The target was a bacterial plasmid stabilization protein, possibly a single domain of it.

Target sequence: MPVYTVLWEKGTKHDLKTLGRKAAEHIREAVETKLAHDPRQGKQLQGDFKPPLWSYRTGVYRVIYTITDSELVIWVVRVGHRKEVYRKL

Starting antibody Fv: VH: QVQLLESGAELARPGASVKLSCKASGYSITTHFMQWVRQRPGQGLEWIGAIVALVNMIRYSQKFKGKATLTADTSSSTASMQLSSLASEDSAVYYCAREDEVIDYWGQGTSVTVSS VL: DIQMTQSPSSLSASLGGKVTITCKANQDISDYLAWYQHKPGKGPRLLIYYASNLFSGISSRFSGSGSGRDYSFSISNLEPEDAATYYCLQSYSMTPTFGGGTKLEIK

Structure prediction before any mutation:
């Protein structure tokens, strides 16, 4: 499996700041060391999202992202606590 | 410095289509969302949709699905919006705007007038 | 969609005075709230982002505050150039929504 490049949508900077430093460090590490190596371990979300959105669980946090196989890119679009993140969609 | 230059005013008949362009300079449109917003006469601002070229992510307001089609051409640094099946209700000023964490820079607006 | 209720829809104030405009979201938007100034014939101008941060180059006469669902925007020491329509915008969700706008007249 190729390793995907992780890119973060600009607004996720504020998402991570809101969660706090330790949460942000945990989430970045999990995405870069685990999700990037197996992008489809997350769950594909229902809805008419184009491209499809995925959700990756790490602790109480959720990472919302897209997978672009042709570019080997994961684009993280939202991050948040499990109860709150889906309201950002 | 960031600049967004929108195409000139459009006069169209009902049922026609128009394509509005927004040429960006001072940053890359590949990794930044371009937002589209309109203002009908006497009304407030309405969000239409957004596009980012890197992953071809396109989002539309439900109201504008089927009305607006967003595209981006990274080689010319130009985002475009096609408005189809024009009606008098589509007469408005249309804006493009860059998003960098927040929507921070706007074009000057393009007036679209639909008349019979 | 997240609904933004902006109040008042219009107001009139004297030079040198102060005005306050409010926006209320129908859910917590965690400070994902910006304020824009819009004058006819021009594109909107960003004034305040993330509820309270003054955008680069914007006068400190403009200020924002609030949290959760309730946000306020104020202009102090009103100048003639402040006559405009002002909008809040939430960007918490992937489908941003504007408040209805507040038309400010300077008398």
């Amino acid at each position: 499996m190729p390793v995907y490049t992780v890119l973060w949508e600009k607004g996720t900077k504020h998402d991570l700041k809101t969660l706090g430093r330790k949460a942000a460090e945990h989430i970045r590490e999990a995405v870069e060391t685990k999700l990037a190596h197996d992008p489809r371990q997350g769950k594909q979300l229902q809805g008419d999202f184009k491209p499809p959105l995925w959700s990756y669980r790490t602790g109480v946090y959720r990472v919302i992202y897209t997978i672009t196989d042709s570019e080997l890119v994961i684009w993280v679009v939202r991050v948040g606590h499990r109860k709150e993140v889906y309201r950002k969609l | 410095q960031v600049q967004l230059l929108e195409s000139g005013a459009e006069l169209a008949r009902p049922g026609a289509s128009v394509k509005l362009s927004c040429k960006a300079s001072g940053y890359s449109i590949t990794t930044h969302f371009m937002q589209w917003v309109r203002q009908r006469p006497g009304q407030g601002l309405e969000w239409i949709g957004a596009i980012v070229a890197l992953v071809n992510m396109i989002r539309y307001s439900q109201k504008f699905k089927g009305k607006a089609t967003l595209t981006a051409d990274t080689s010319s640094s130009t985002a475009s919006m096609q408005l189809s099946s024009l009606a008098s209700e589509d007469s408005a000023v249309y804006y493009c705007a860059r998003e960098d964490e927040v929507i921070d820079y706007w074009g000057q607006g393009t007036s679209v007038t639909v008349s019979s | 969609d997240i609904q933004m209720t902006q109040s008042p829809s219009s107001l009139s104030a004297s030079l040198g005075g102060k005005v306050t405009i409010t926006c209320k979201a129908n859910q917590d938007i965690s400070d994902y709230l910006a304020w824009y100034q819009h004058k006819p014939g021009k594109g909107p101008r960003l004034l305040i982002y993330y509820a309270s941060n003054l955008f680069s180059g914007i006068s400190s006469r403009f200020s924002g505050s609030g949290s959760g669902r309730d946000y306020s925007f104020s202009i102090s020491n009103l100048e003639p150039e402040d006559a405009a329509t002002y909008y809040c915008l939430q960007s918490y969700s992937m489908t941003p929504t504007f408040g209805g706008g507040t038309k400010l007249e300077i008398k």

Numbering is sequential along each chain, and residues without a chain label belong to the target. The site combined a helical stretch (K10 to T18), a largely hydrophobic patch (P51, T66, W75, V77) beside R78, and the C-terminal tail (E84 to L89). All structures and binding effects described here were inferred by computation, and none was observed experimentally. Each round was compared with the parent sequence, the best design up to that point.

## Round 1: light-chain M94E

Light-chain M94, in CDR-L3, lay against R78 and L89 and shared a backbone hydrogen bond with K88. Changing it to glutamate gave a large predicted loss and was rejected. No reliable complex emerged. Despite the basic residues nearby, the position probably needed a nonpolar side chain against L89.

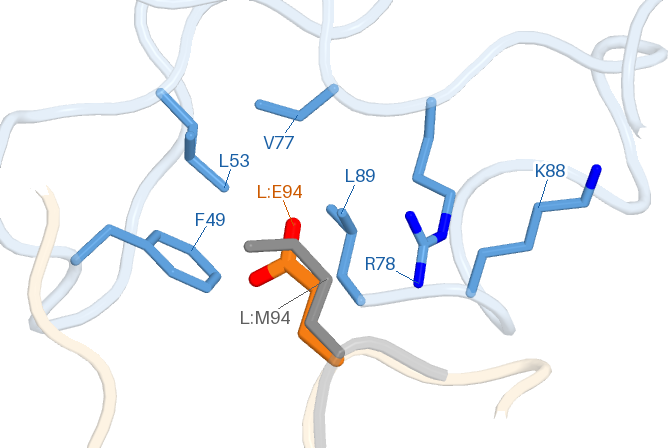
Light-chain M94E overlaid on the parent pose near L53, R78, K88 and L89, with the old side chain gray, the new one orange and target residues blue. In every panel, a dashed line is a polar contact in that particular model; the text counts only contacts that most of the models share.

## Round 2: light-chain Y50V

The edit Y50V shrank a CDR-L2 residue that rested on H14. It was predicted to be neutral, and the parent sequence stayed. Valine still reached H14, suggesting that an aromatic ring was unnecessary, although heavy-chain E101 lost contact with K10.

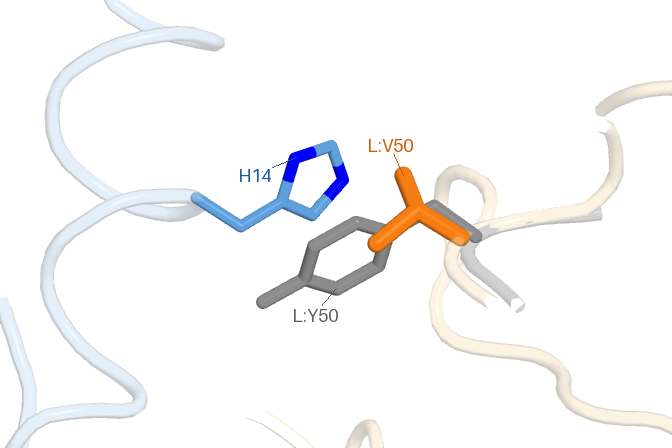
Light-chain Y50V beside H14.

## Round 3: heavy-chain N56D

Heavy-chain N56, in CDR-H2, only grazed P51. With aspartate there, predicted affinity fell, and the edit was dropped. The new residue skimmed K50 and P51 without forming a salt bridge. These faint contacts did not explain the loss.

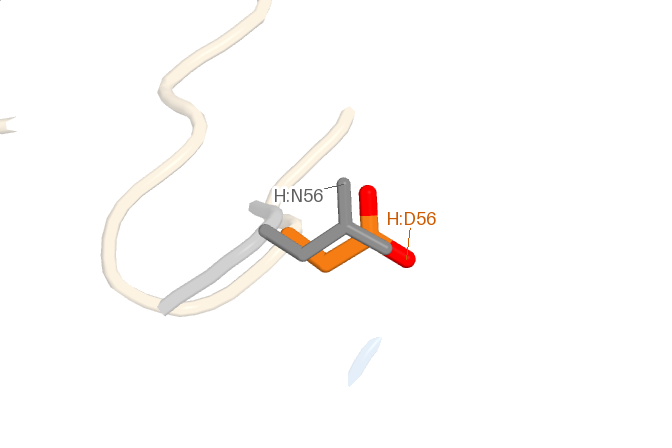
Heavy-chain N56D, with no target residue near enough to draw.

## Round 4: heavy-chain M57W + light-chain Y32H

Heavy-chain M57 (CDR-H2) sat on P51, T66 and V77, while light-chain Y32 (CDR-L1) leaned on H14 and hydrogen-bonded to D15, including its backbone. The pair was predicted to bind far worse and was discarded. Its pose was uncertain. Tryptophan may have fitted the patch poorly, or histidine may have fallen short of D15; the effects could not be separated.

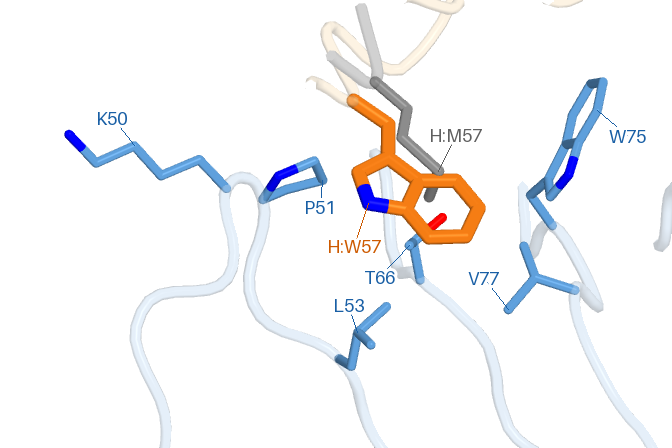
Heavy-chain M57W among K50, P51, L53, T66, W75 and V77.

## Round 5: light-chain M94F

Phenylalanine replaced the methionine that contacted R78, K88 and L89. This edit was predicted to diminish binding and was not kept. The ring preserved those contacts and added V77, but light-chain Y92 and S93 lost their backbone hydrogen bonds to R78. Hydrophobicity alone seemed insufficient, with flexible methionine perhaps fitting better than a rigid ring.

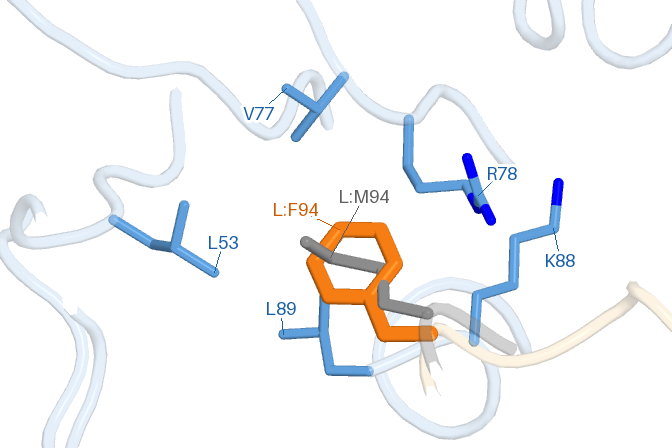
Light-chain M94F near L53, V77, R78, K88 and L89.

## Round 6: light-chain Y92F

Light-chain Y92 (CDR-L3) lay along R87 and K88, hydrogen-bonded to the E84 backbone, and bound R78 through its own backbone. Removing its hydroxyl was predicted to be beneficial, and Y92F entered the parent sequence. Phenylalanine kept the R78 bond and packed against E84, R87 and K88, while light-chain S93 lost its bond to R78. The hydroxyl's hydrogen bond may not have repaid the cost of shedding water.

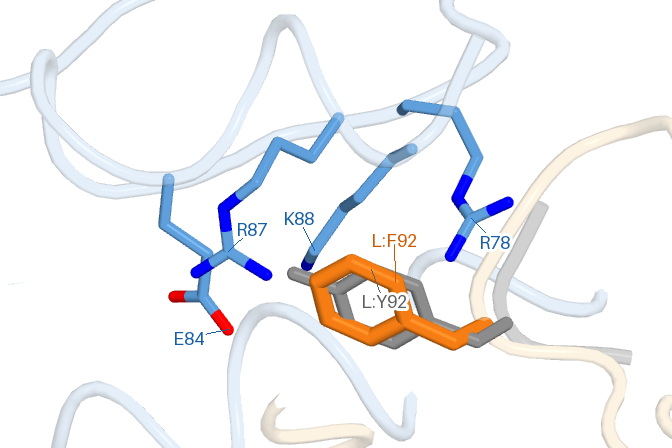
Light-chain Y92F with R78, E84, R87 and K88.

## Round 7: heavy-chain L54I + light-chain S91G

Heavy-chain L54 (CDR-H2) rested on W75, and light-chain S91 (CDR-L3) just brushed R78. Together, the edits left predicted affinity essentially unchanged, and neither was retained. Isoleucine still met W75, and light-chain G91 and S93 gained backbone hydrogen bonds to R78. Heavy-chain F33 and M57 lost contact with W75, however, so gains and losses may have cancelled.

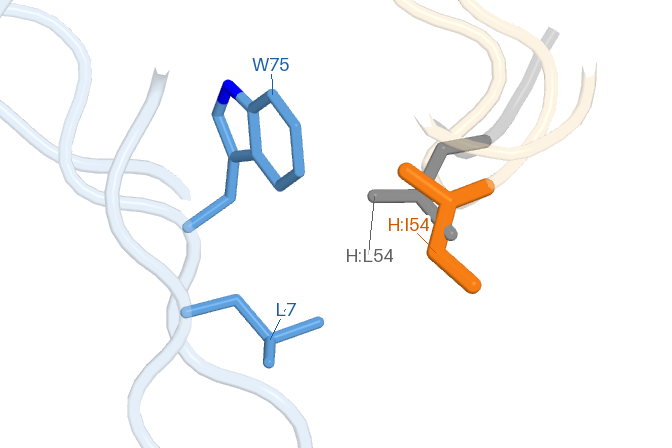
Heavy-chain L54I beside L7 and W75.

## Round 8: heavy-chain N56V

Valine replaced the asparagine, which now lay at the fringe of K50 and P51. The variant was predicted to bind worse and was set aside. Valine was equally peripheral. Among other shifts, heavy-chain R59 gained a salt bridge with E9, while heavy-chain E101 lost one with K13. Since aspartate had also fared worse, asparagine may have supported the shape of CDR-H2.

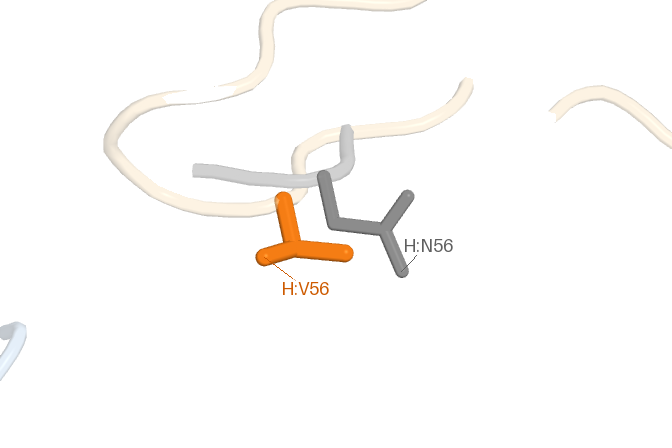
Heavy-chain N56V, with no target residue within drawing range.

## Round 9: heavy-chain F33D + light-chain M94R

Heavy-chain F33 (CDR-H1) contacted E9 and W75, and light-chain M94 still engaged R78, K88 and L89. Predicted affinity dropped sharply with these two edits, and the parent sequence stood. No dependable pose was obtained. Each edit put a charge in a packing position near a like charge, aspartate by E9 and arginine by R78, so either or both could have been responsible.

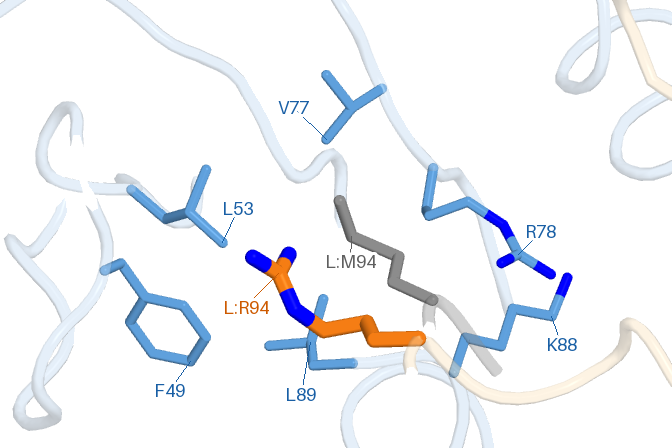
Light-chain M94R overlaid on the parent pose near L53, V77, R78, K88 and L89.

## Round 10: heavy-chain M57N

At this stage heavy-chain M57 covered P51, W75 and V77. Asparagine in its place was predicted to be strongly deleterious and was rejected. The complex could not be modelled with confidence. A short, polar amide was probably a poor substitute for methionine on this nonpolar surface.

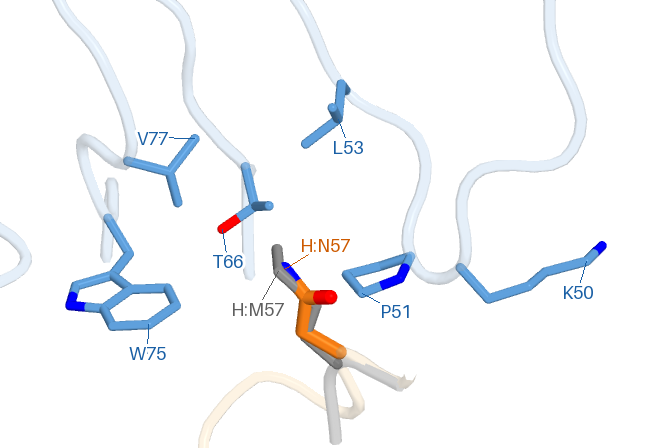
Heavy-chain M57N overlaid on the parent pose near P51, T66, W75 and V77.

## Round 11: light-chain S91D

The edit S91D placed an acid where serine had made only marginal contact with R78. A large predicted loss followed, ruling it out. No convincing pose remained. As glycine had been tolerated in round 7, albeit with a second edit, this position may have had little room for a larger, charged group.

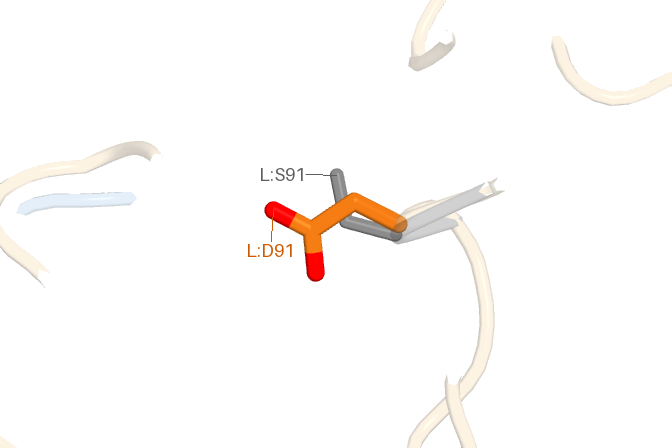
Light-chain S91D overlaid on the parent pose, with no target residue close enough to show.

## Round 12: light-chain F92I

Light-chain F92 packed against E84, R87 and K88, with its backbone bonded to R78. Isoleucine was predicted to bind about as well and was not adopted. It kept the R78 bond and K88 contact but gave up E84 and R87. Nonpolar character appeared to matter more here than aromaticity.

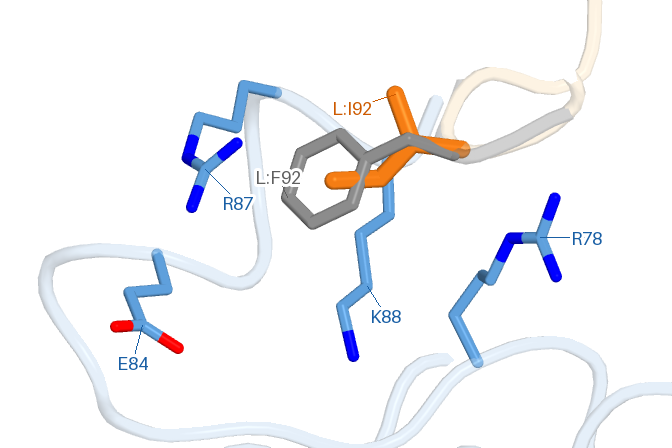
Light-chain F92I with R78, E84, R87 and K88.

## Round 13: light-chain D31N

Light-chain D31, in CDR-L1, scarcely reached H14. Converting it to asparagine had no appreciable predicted effect, so aspartate remained. The contact stayed marginal, suggesting that the charge contributed little in this parent sequence.

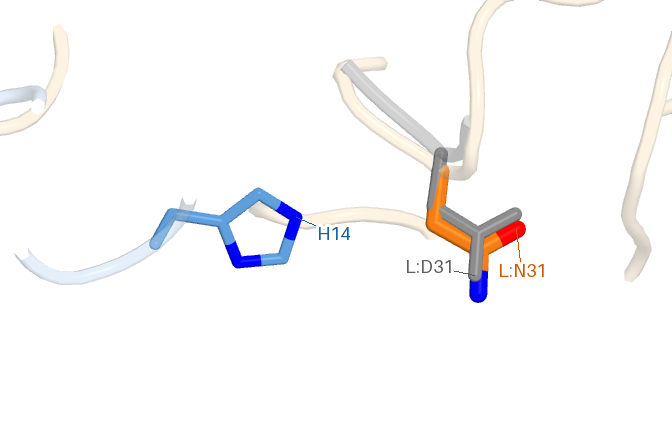
Light-chain D31N next to H14.

## Round 14: light-chain S30G

Light-chain S30, also in CDR-L1, hydrogen-bonded to E84. Glycine there was predicted to boost binding and was carried forward. It made no lasting target contact, but light-chain D31 now packed against and hydrogen-bonded to H14, and heavy-chain V55 reached P51. Light-chain Y32 lost its bond to the D15 backbone. Glycine's backbone freedom may have let the loop settle against the helix.

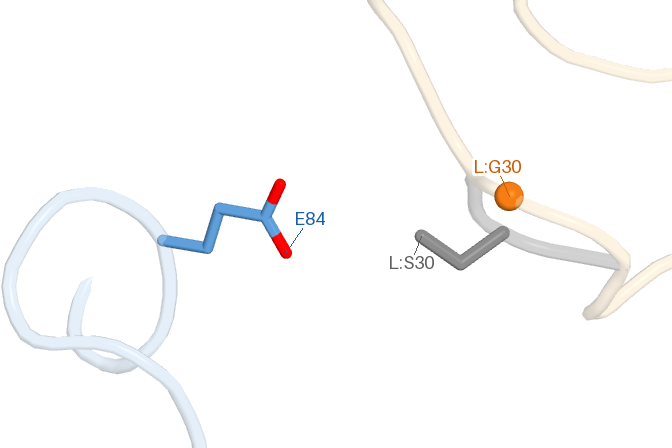
Light-chain S30G near E84.

## Round 15: heavy-chain I29F + light-chain T95L

Neither heavy-chain I29 (CDR-H1) nor light-chain T95 (CDR-L3) consistently touched the target. Predicted affinity rose with the pair, and both edits were kept. Phenylalanine remained off the interface and leucine only grazed L89, so direct contacts hardly explained the gain. Better support of either loop was possible, but neither edit was tested alone.

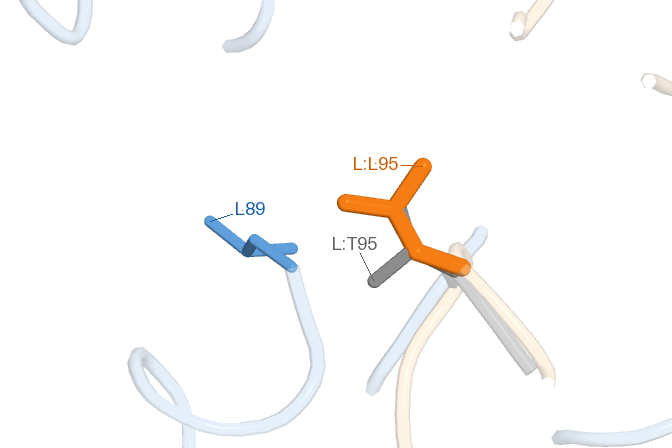
Light-chain T95L beside L89.

## Final design

The best design carried heavy-chain I29F + light-chain S30G + Y92F + T95L. It was predicted to bind far better than the starting Fv, with a confidently modelled interface.

Final sequence: VH: QVQLLESGAELARPGASVKLSCKASGYSFTTHFMQWVRQRPGQGLEWIGAIVALVNMIRYSQKFKGKATLTADTSSSTASMQLSSLASEDSAVYYCAREDEVIDYWGQGTSVTVSS VL: DIQMTQSPSSLSASLGGKVTITCKANQDIGDYLAWYQHKPGKGPRLLIYYASNLFSGISSRFSGSGSGRDYSFSISNLEPEDAATYYCLQSFSMLPTFGGGTKLEIK

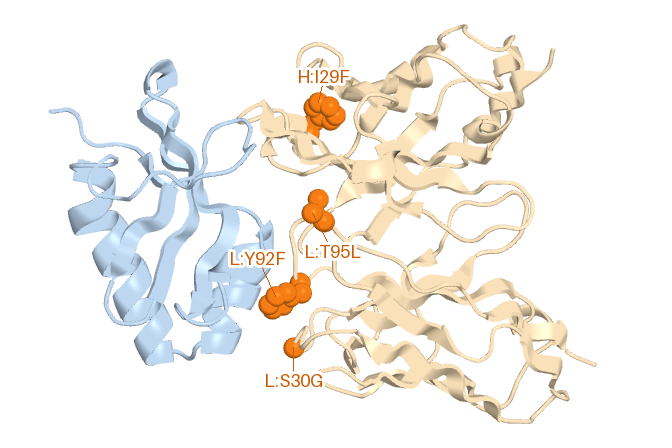
The final complex, with the target pale blue, the binder pale orange and side chains differing from the start as orange spheres.

## What the predictions favored

The modelled interface rested on three areas. Heavy-chain F33, V52, L54, V55 and M57 surrounded W75 with nonpolar side chains. Light-chain D31, Y32 and Y50 met H14, with Y32 also hydrogen-bonding to D15 and K88, while heavy-chain H32 and E101 lay against K10. Light-chain F92, S93 and M94 held the tail, aided by hydrogen bonds from light-chain Q27 and D28 to R87.

The predictions favored methionine at heavy-chain 57 and light-chain 94, a nonpolar residue at light-chain 92, a small one at light-chain 91, glycine at light-chain 30 and asparagine at heavy-chain 56. Heavy-chain F29 and light-chain L95 were supported only as a pair. Light-chain 31 and 50 each tolerated the one substitute tried.

The predictions disfavored charged or short polar residues at the hydrophobic contacts, a rigid ring at light-chain 94, and acids at light-chain 91 or 94, despite the nearby R78. Hydrogen bonds to E84 appeared dispensable, since two predicted gains each removed one.